A tryptophan on a β-strand, with flexible-looking loops nearby, marks the site considered here on a PemK family protein from Halococcus. The binder is a nanobody, numbered sequentially along its chain rather than by an antibody scheme. All structures and binding outcomes below come from computation, and none has been measured.

Target sequence: MTYQRGDVIWAVDPYRSGSNSRPWVLISNDSLPYADSEYIAMILTTKSHPGNRRLTASDWEYGGSPRTSYISPWTVGTIKHDQTRTVQGRLGVGVVEEVVGELESYIEAEESA

Starting nanobody: QVQLVESGGGLVQAGGSLRLSCAASRSIDNFVILGWYRQAPGKQRELVADIFDNGVARYADSVKGRFTIARDNAKNTAYLQMNSLKPEDTAVYYCNAYDEDLGDGELWGQGTQVTVSS

Computed backbone of the complex, before any changes:
């Protein structure tokens, strides 16, 4: 009854007024304390920025995008299930692991020089 | 600023057909999903059918085999062909789209009434 890691879902942004939604890729696993009702997710965007991971057709298990889309690995949020609208598709394990690794690289403690 | 305008609703006898249209005020090339929801009095809004940019369609179980969705990107329009209509199909039908452009993601029309008389 919940979405899976790698699903690309449209969900309302809880910090914006109105009912607009945007696409998010789910990156959390079932160990999340509220995994039956919440997800950790990264945004999808059509904007190319340094560090965004460009998506290609082979990255999708099913679904896709009419425009070139990117995952922003540092643009992370918690999505509640009741804020979701629809599923756009699912990304493969490889790209999900890649963007999770990218997020980890931004938040790991820096080495002492 | 993007508008979706439904047309083609009305009154029809059971067993009849209607074709709904949803015209967008701009190109629909970037609409990842275009579709139709309906809401009957006292009920929650439910998905009827939608169609992805690659042409794959999804249908509610209650309409499979009777309804067909199509999109025509050249005309910026989606269509819902509704055949073998039943009184249970009576509802307001809303066009809906998910646009990848930042800031205008989820779009809704104002709705068109479909009434199926027995």
């Amino acid at each position: 009854m919940t979405y899976q890691r790698g699903d690309v879902i449209w969900a309302v942004d809880p910090y914006r007024s109105g009912s607009n939604s945007r696409p998010w890729v789910l990156i959390s696993n079932d160990s999340l304390p509220y995994a039956d009702s919440e997800y950790i997710a990264m945004i999808l965007t059509t904007k190319s920025h340094p560090g965004n991971r460009r998506l290609t057709a082979s990255d999708w298990e099913y679904g896709g995008s009419p425009r070139t889309s990117y995952i922003s690995p540092w643009t992370v949020g918690t999505i509640k299930h009741d804020q979701t609208r629809t599923v756009q598709g699912r990304l493969g394990v490889g790209v999900v692991e890649e963007v999770v690794g990218e997020l980890e690289s931004y938040i790991e403690a820096e080495e002492s020089a | 600023q993007v508008q979706l305008v439904e047309s083609g609703g009305g009154l029809v006898q059971a067993g009849g057909s209607l074709r709904l249209s949803c015209a967008a005020s701009r190109s629909i090339d970037n609409f990842v999903i275009l579709g139709w929801y309906r809401q009957a009095p006292g009920k929650q809004r439910e998905l009827v059918a939608d169609i992805f940019d690659n042409g794959v369609a999804r249908y509610a179980d209650s309409v499979k085999g009777r309804f067909t969705i199509a999109r025509d990107n050249a005309k910026n329009t989606a269509y819902l062909q509704m055949n073998s209509l039943k009184p249970e199909d009576t509802a307001v039908y809303y066009c809906n789209a998910y646009d990848e452009d930042l800031g205008d993601g989820e779009l809704w029309g104002q709705g068109t009434q479909v009434t199926v008389s027995s």

That tryptophan is the target's Trp10. The site also includes the target strand from Arg85 to Gly89, the loop from Tyr62 to Ser69, and a short loop around Ser21. The starting nanobody, which is the first lead, reaches it with all three CDRs. Every mutation is in the nanobody, and each variant is built on the current lead and compared with it.

With valine in place of Ile33, in CDR1, predicted binding is much weaker. The isoleucine only grazes target Thr86, Val87 and Gln88, yet the variant cannot be placed reliably on the target. Such light contacts do not explain the loss; Ile33 may help shape the nanobody's own loops.

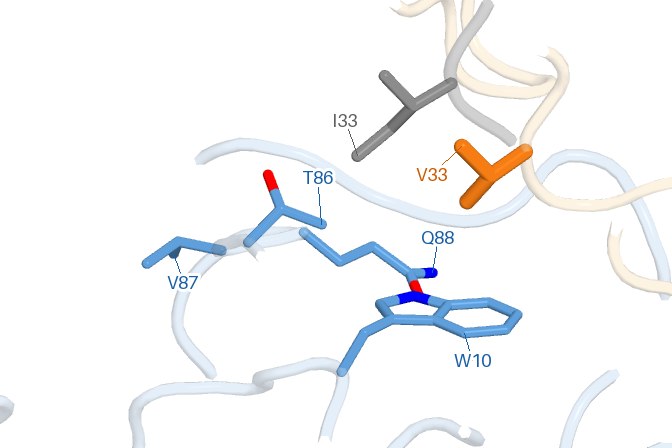
Valine in place of Ile33 near Trp10, Thr86, Val87 and Gln88, with the old side chain gray, the new one orange and target residues blue. In every panel, a dashed line is a polar contact in that particular model; only those that persist from model to model count as bonds in the text.

Glutamate in place of Phe31 (CDR1), together with phenylalanine in place of Gly105 (CDR3), is expected to hurt badly. Phe31 just brushes target Pro66, and Gly105 is at the fringe of target Trp10 and Ser21. No dependable binding geometry emerges. Either the new charge or the added bulk could be responsible.

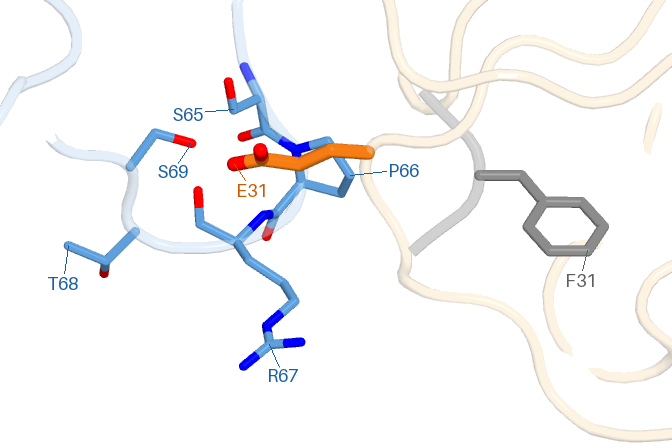
Glutamate in place of Phe31, overlaid on the earlier pose beside target residues Ser65 to Ser69.

Tryptophan in place of Glu100, in CDR3, gives a predicted gain and becomes the current lead. The glutamate hydrogen-bonds to target Ser65, Ser69 and the Arg67 backbone. Tryptophan keeps a bond to Ser69 and the contacts with Thr46, Ser65 and Pro66, while reaching Trp10, Pro23, Leu44 and Gln88. The backbone of nanobody Asp104 also gains a bond to target Asn20. Covering this partly hydrophobic surface with a broad ring probably outweighs the two lost bonds.

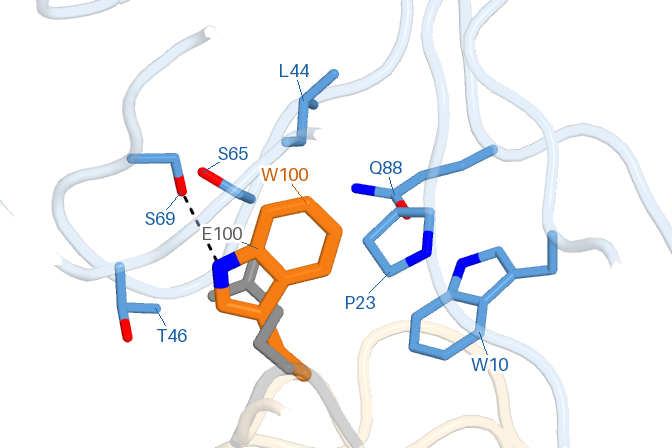
Tryptophan in place of Glu100 among target Trp10, Pro23, Leu44, Thr46, Ser65, Ser69 and Gln88.

A variant with isoleucine in place of Asp53 (CDR2) and phenylalanine in place of Tyr98 (CDR3) outperforms the lead in silico, and both mutations are kept. The aspartate meets only target Pro66, whereas isoleucine also lies against Gly63 and Gly64, whose exposed backbone offers a surface for a nonpolar side chain. Phe98 retains the tyrosine's contacts with target Trp10, Arg85 and Thr86. Nearby, nanobody Phe52 gains target Tyr62 and Val87, while nanobody Val32 loses Trp10 and Pro66. The credit cannot be divided between the mutations.

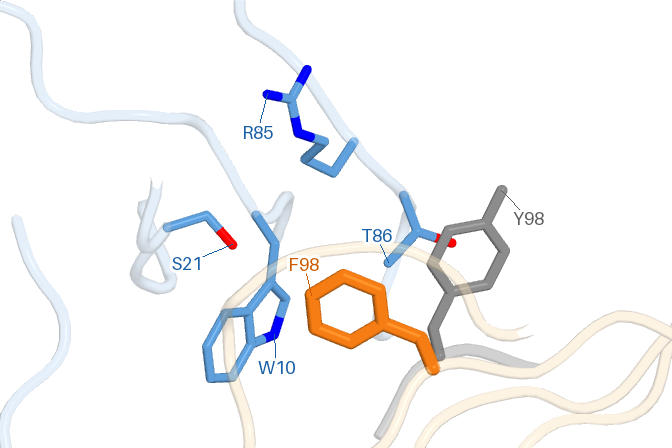
Phenylalanine in place of Tyr98 by target Trp10, Ser21, Arg85 and Thr86, with the old binder overlaid on the new pose.

Histidine in place of Phe52, in CDR2, brings a large predicted loss. Phenylalanine spans target Tyr62, Gly63, Val87, Gln88 and Gly89, linking loop and strand. Histidine retains only Gly63 and Gln88, despite adding a hydrogen bond to the Gln88 backbone. The nanobody shifts, drawing its Ile53 off target Gly63 and Gly64. A smaller, polar ring seems a poor bridge here.

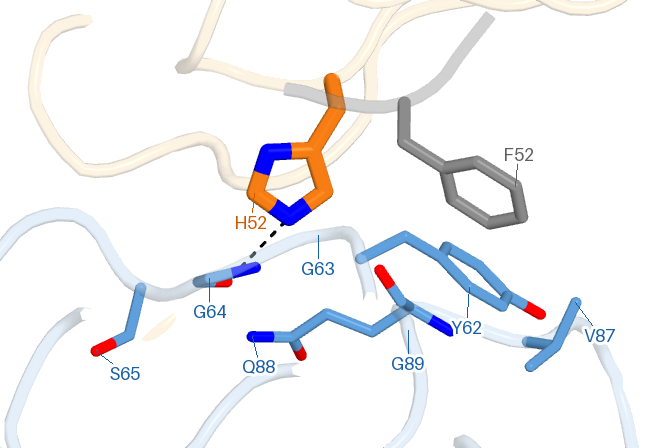
Histidine in place of Phe52 between target residues Tyr62 to Ser65 and Val87 to Gly89.

Valine in place of Gly103 and glutamine in place of Glu106, both in CDR3, leave predicted binding about the same, so the lead stays. Glycine's backbone hydrogen bonds to target Ser21 give way to a valine contact with Asn20. Glu106, by now only marginally touching target Arg85, becomes a glutamine bonded to that residue's backbone. The gains and losses may cancel.

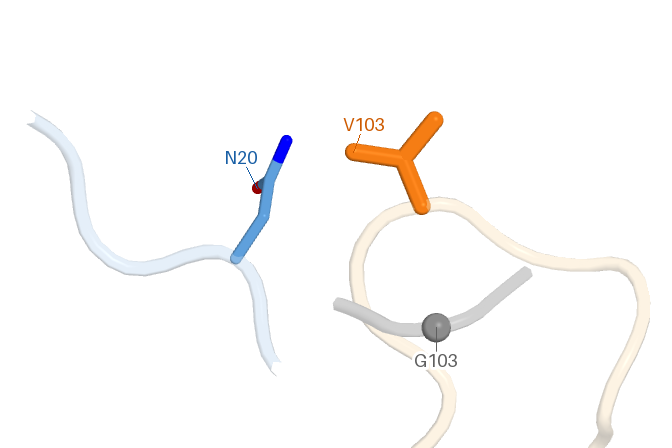
Valine in place of Gly103 beside target Asn20, with the old binder overlaid on the new pose.

Combining tryptophan in place of Phe52 with leucine in place of Gly103 is expected to hurt severely. The lead has Phe52 between target loop and strand and Gly103 bonded to target Ser21, but this variant has no trustworthy modelled arrangement. Both mutations add bulk, and crowding at either position is plausible.

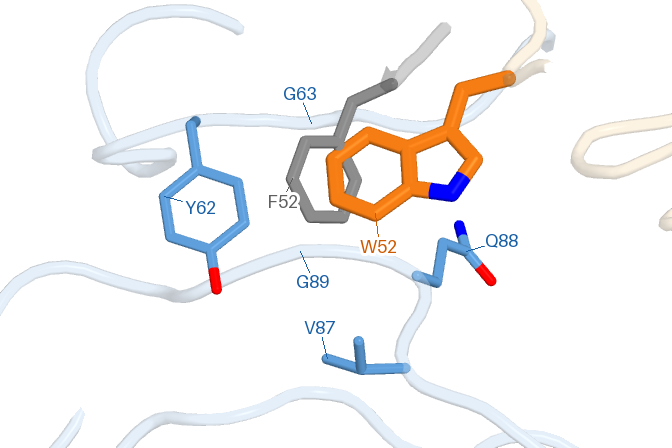
Tryptophan in place of Phe52 near target Tyr62, Gly63, Val87, Gln88 and Gly89.

Predicted binding is stronger with serine in place of Asn30 (CDR1) and aspartate in place of Asn54 (CDR2), and this pair is carried forward. Serine stays against target Pro66 but lacks the asparagine's hydrogen bond to Arg67. Aspartate, like the asparagine before it, touches target Tyr62 and Gly63 and bonds to the Gly63 backbone. Nanobody Val32 regains target Pro66. These small differences do not clearly account for the improvement.

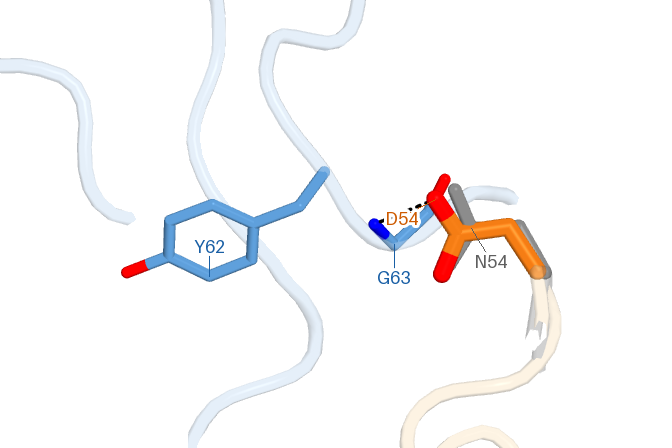
Aspartate in place of Asn54 next to target Tyr62 and Gly63.

Leucine in place of Asp54 plus histidine in place of Asp104 (CDR3) underperforms by a wide margin in silico. Leucine's side chain cannot hydrogen-bond to target Gly63, and it loses Tyr62 too. Histidine reaches target Trp10, Ser21 and Pro23, and its backbone bonds to Ser21, where the aspartate is only peripheral. However, neighbouring Gly103 loses its own bonds to Ser21. Disturbing two polar anchors may cost more than the new contacts return.

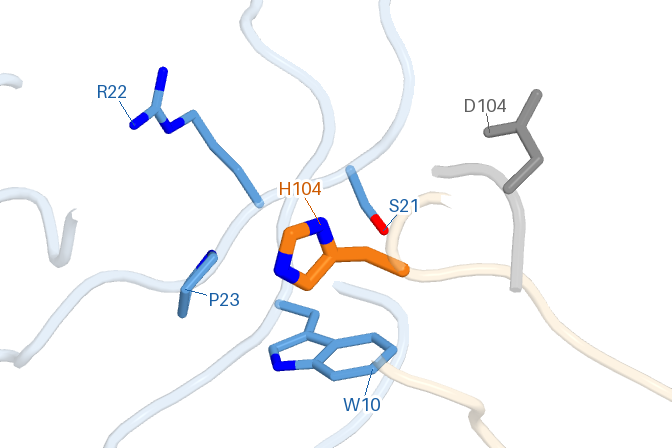
Histidine in place of Asp104 near target Trp10, Ser21, Arg22 and Pro23, with the old binder overlaid on the new pose.

Leucine in place of Phe98, paired with asparagine in place of Asp104, yields a predicted loss. Leucine still meets target Trp10 and Thr86 but no longer Arg85, whose side chain may suit a flat aromatic partner better. Position 104 remains at the edge of the target's Ser21 loop, though the loss of its charge could also matter.

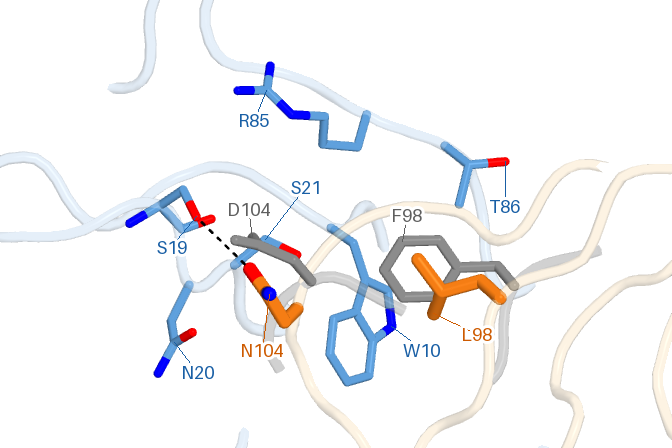
Leucine in place of Phe98 and asparagine in place of Asp104, with target Trp10, Ser19, Asn20, Ser21, Arg85 and Thr86.

Predicted binding is weaker with asparagine back in place of Asp54 and methionine in place of Arg58, both in CDR2. Asparagine preserves the bond to target Gly63 but loses Tyr62. Methionine reaches Tyr62, whereas the lead's arginine only skims target Val87. The result fits a preference for aspartate at 54, arginine at 58, or both.

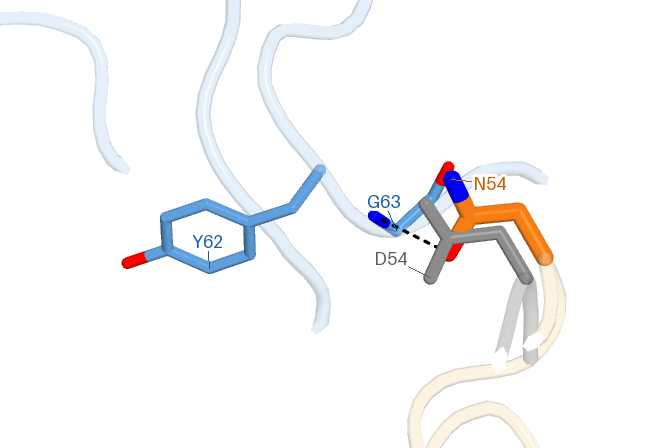
Asparagine in place of Asp54 beside target Tyr62 and Gly63.

Valine in place of Ile53 is expected to hurt greatly. One carbon shorter, it leaves target Gly63 and Gly64 and hardly reaches Pro66. The nanobody moves, and its Phe52 loses target Tyr62 and Gly63, although its Arg58 recovers hydrogen bonds to the target strand. Isoleucine's extra reach apparently helps seat CDR2 against the loop.

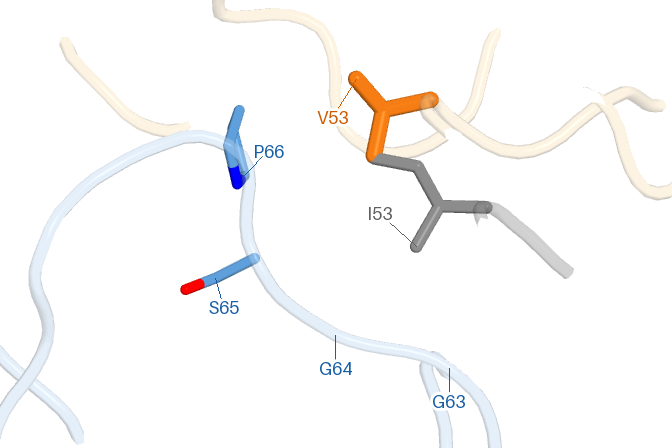
Valine in place of Ile53 along target Gly63, Gly64, Ser65 and Pro66.

With leucine in place of Phe52, the variant underperforms in silico. Leucine keeps target Tyr62 but gives up Gly63 and the strand from Val87 to Gly89. Nanobody Ile53 and Asp54 also lose some hold on the target loop. As with histidine, the bridge is incomplete, suggesting that phenylalanine's shape matters as well as its hydrophobicity.

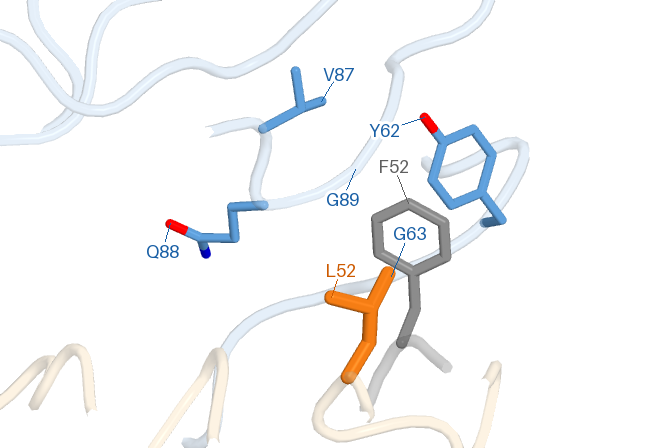
Leucine in place of Phe52 near target Tyr62, Gly63, Val87, Gln88 and Gly89.

A steep predicted loss follows tyrosine in place of Ile33 with glycine in place of Arg58. Both original residues have only glancing contact with the target strand around Val87, yet the complex can no longer be modelled with confidence. The contacts offer no explanation, and either mutation might suffice.

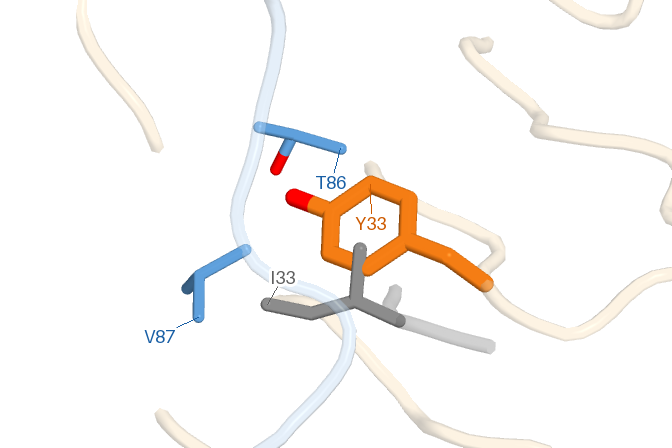
Tyrosine in place of Ile33 near target Thr86 and Val87.

Leucine in place of Val56 (CDR2), alongside leucine in place of Phe98, makes predicted binding far weaker. Position 56 rests against target Tyr62 before and after, while Leu98 again misses target Arg85. Both variants carrying Leu98 fall behind, which casts suspicion on it without isolating it or explaining this larger drop.

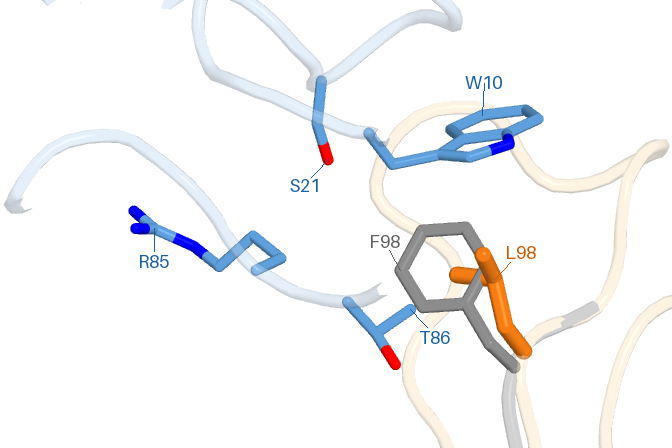
Leucine in place of Phe98 by target Trp10, Ser21, Arg85 and Thr86.

Threonine in place of Arg58 produces a large predicted loss. The variant finds no convincing placement, although the arginine makes just a faint contact with target Val87. Its length or charge may matter in ways the contacts do not reveal.

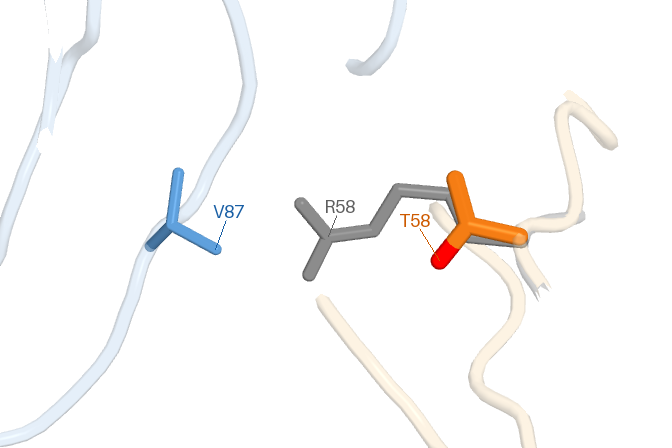
Threonine in place of Arg58, overlaid on the earlier pose near target Val87.

The best design overall carries Ser30, Ile53, Asp54, Phe98 and Trp100. Its predicted binding is far stronger than that of the starting nanobody, and its interface is modelled with confidence.

Final nanobody: QVQLVESGGGLVQAGGSLRLSCAASRSIDSFVILGWYRQAPGKQRELVADIFIDGVARYADSVKGRFTIARDNAKNTAYLQMNSLKPEDTAVYYCNAFDWDLGDGELWGQGTQVTVSS

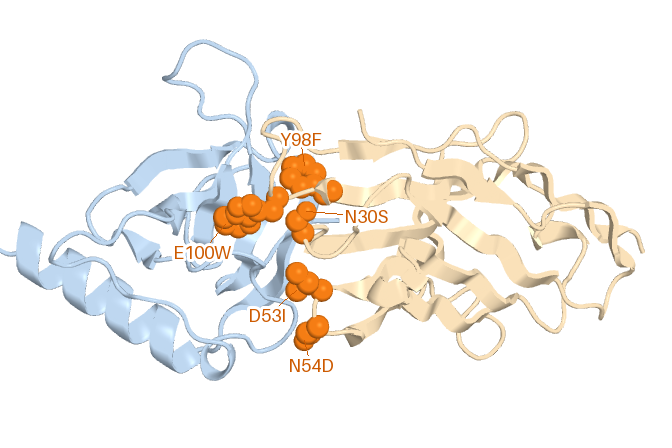
The whole final complex, with the target pale blue, the binder pale orange and side chains that differ from the start as orange spheres.

For this target, the predictions favor aromatic cover around Trp10 and close nonpolar contact along the Tyr62 loop. Nanobody position 100 suits a tryptophan, which in the final model meets target Trp10, Pro23, Pro66, Arg67 and Gln88. Position 98 probably wants an aromatic ring reaching Arg85. Position 52 does best with phenylalanine joining loop to strand, and position 53 with isoleucine across target Gly63, Gly64 and Pro66.

Polar contacts complete the modelled interface: nanobody Asp54 bonds to the target's Gly63 backbone, Asp101 forms a salt bridge with target Arg67, and the Gly103 backbone bonds to target Ser21. Their individual contributions are not isolated. The predictions argue against shortening position 53, replacing the ring at 52, or changing Ile33 and Arg58 merely because they touch the target so lightly.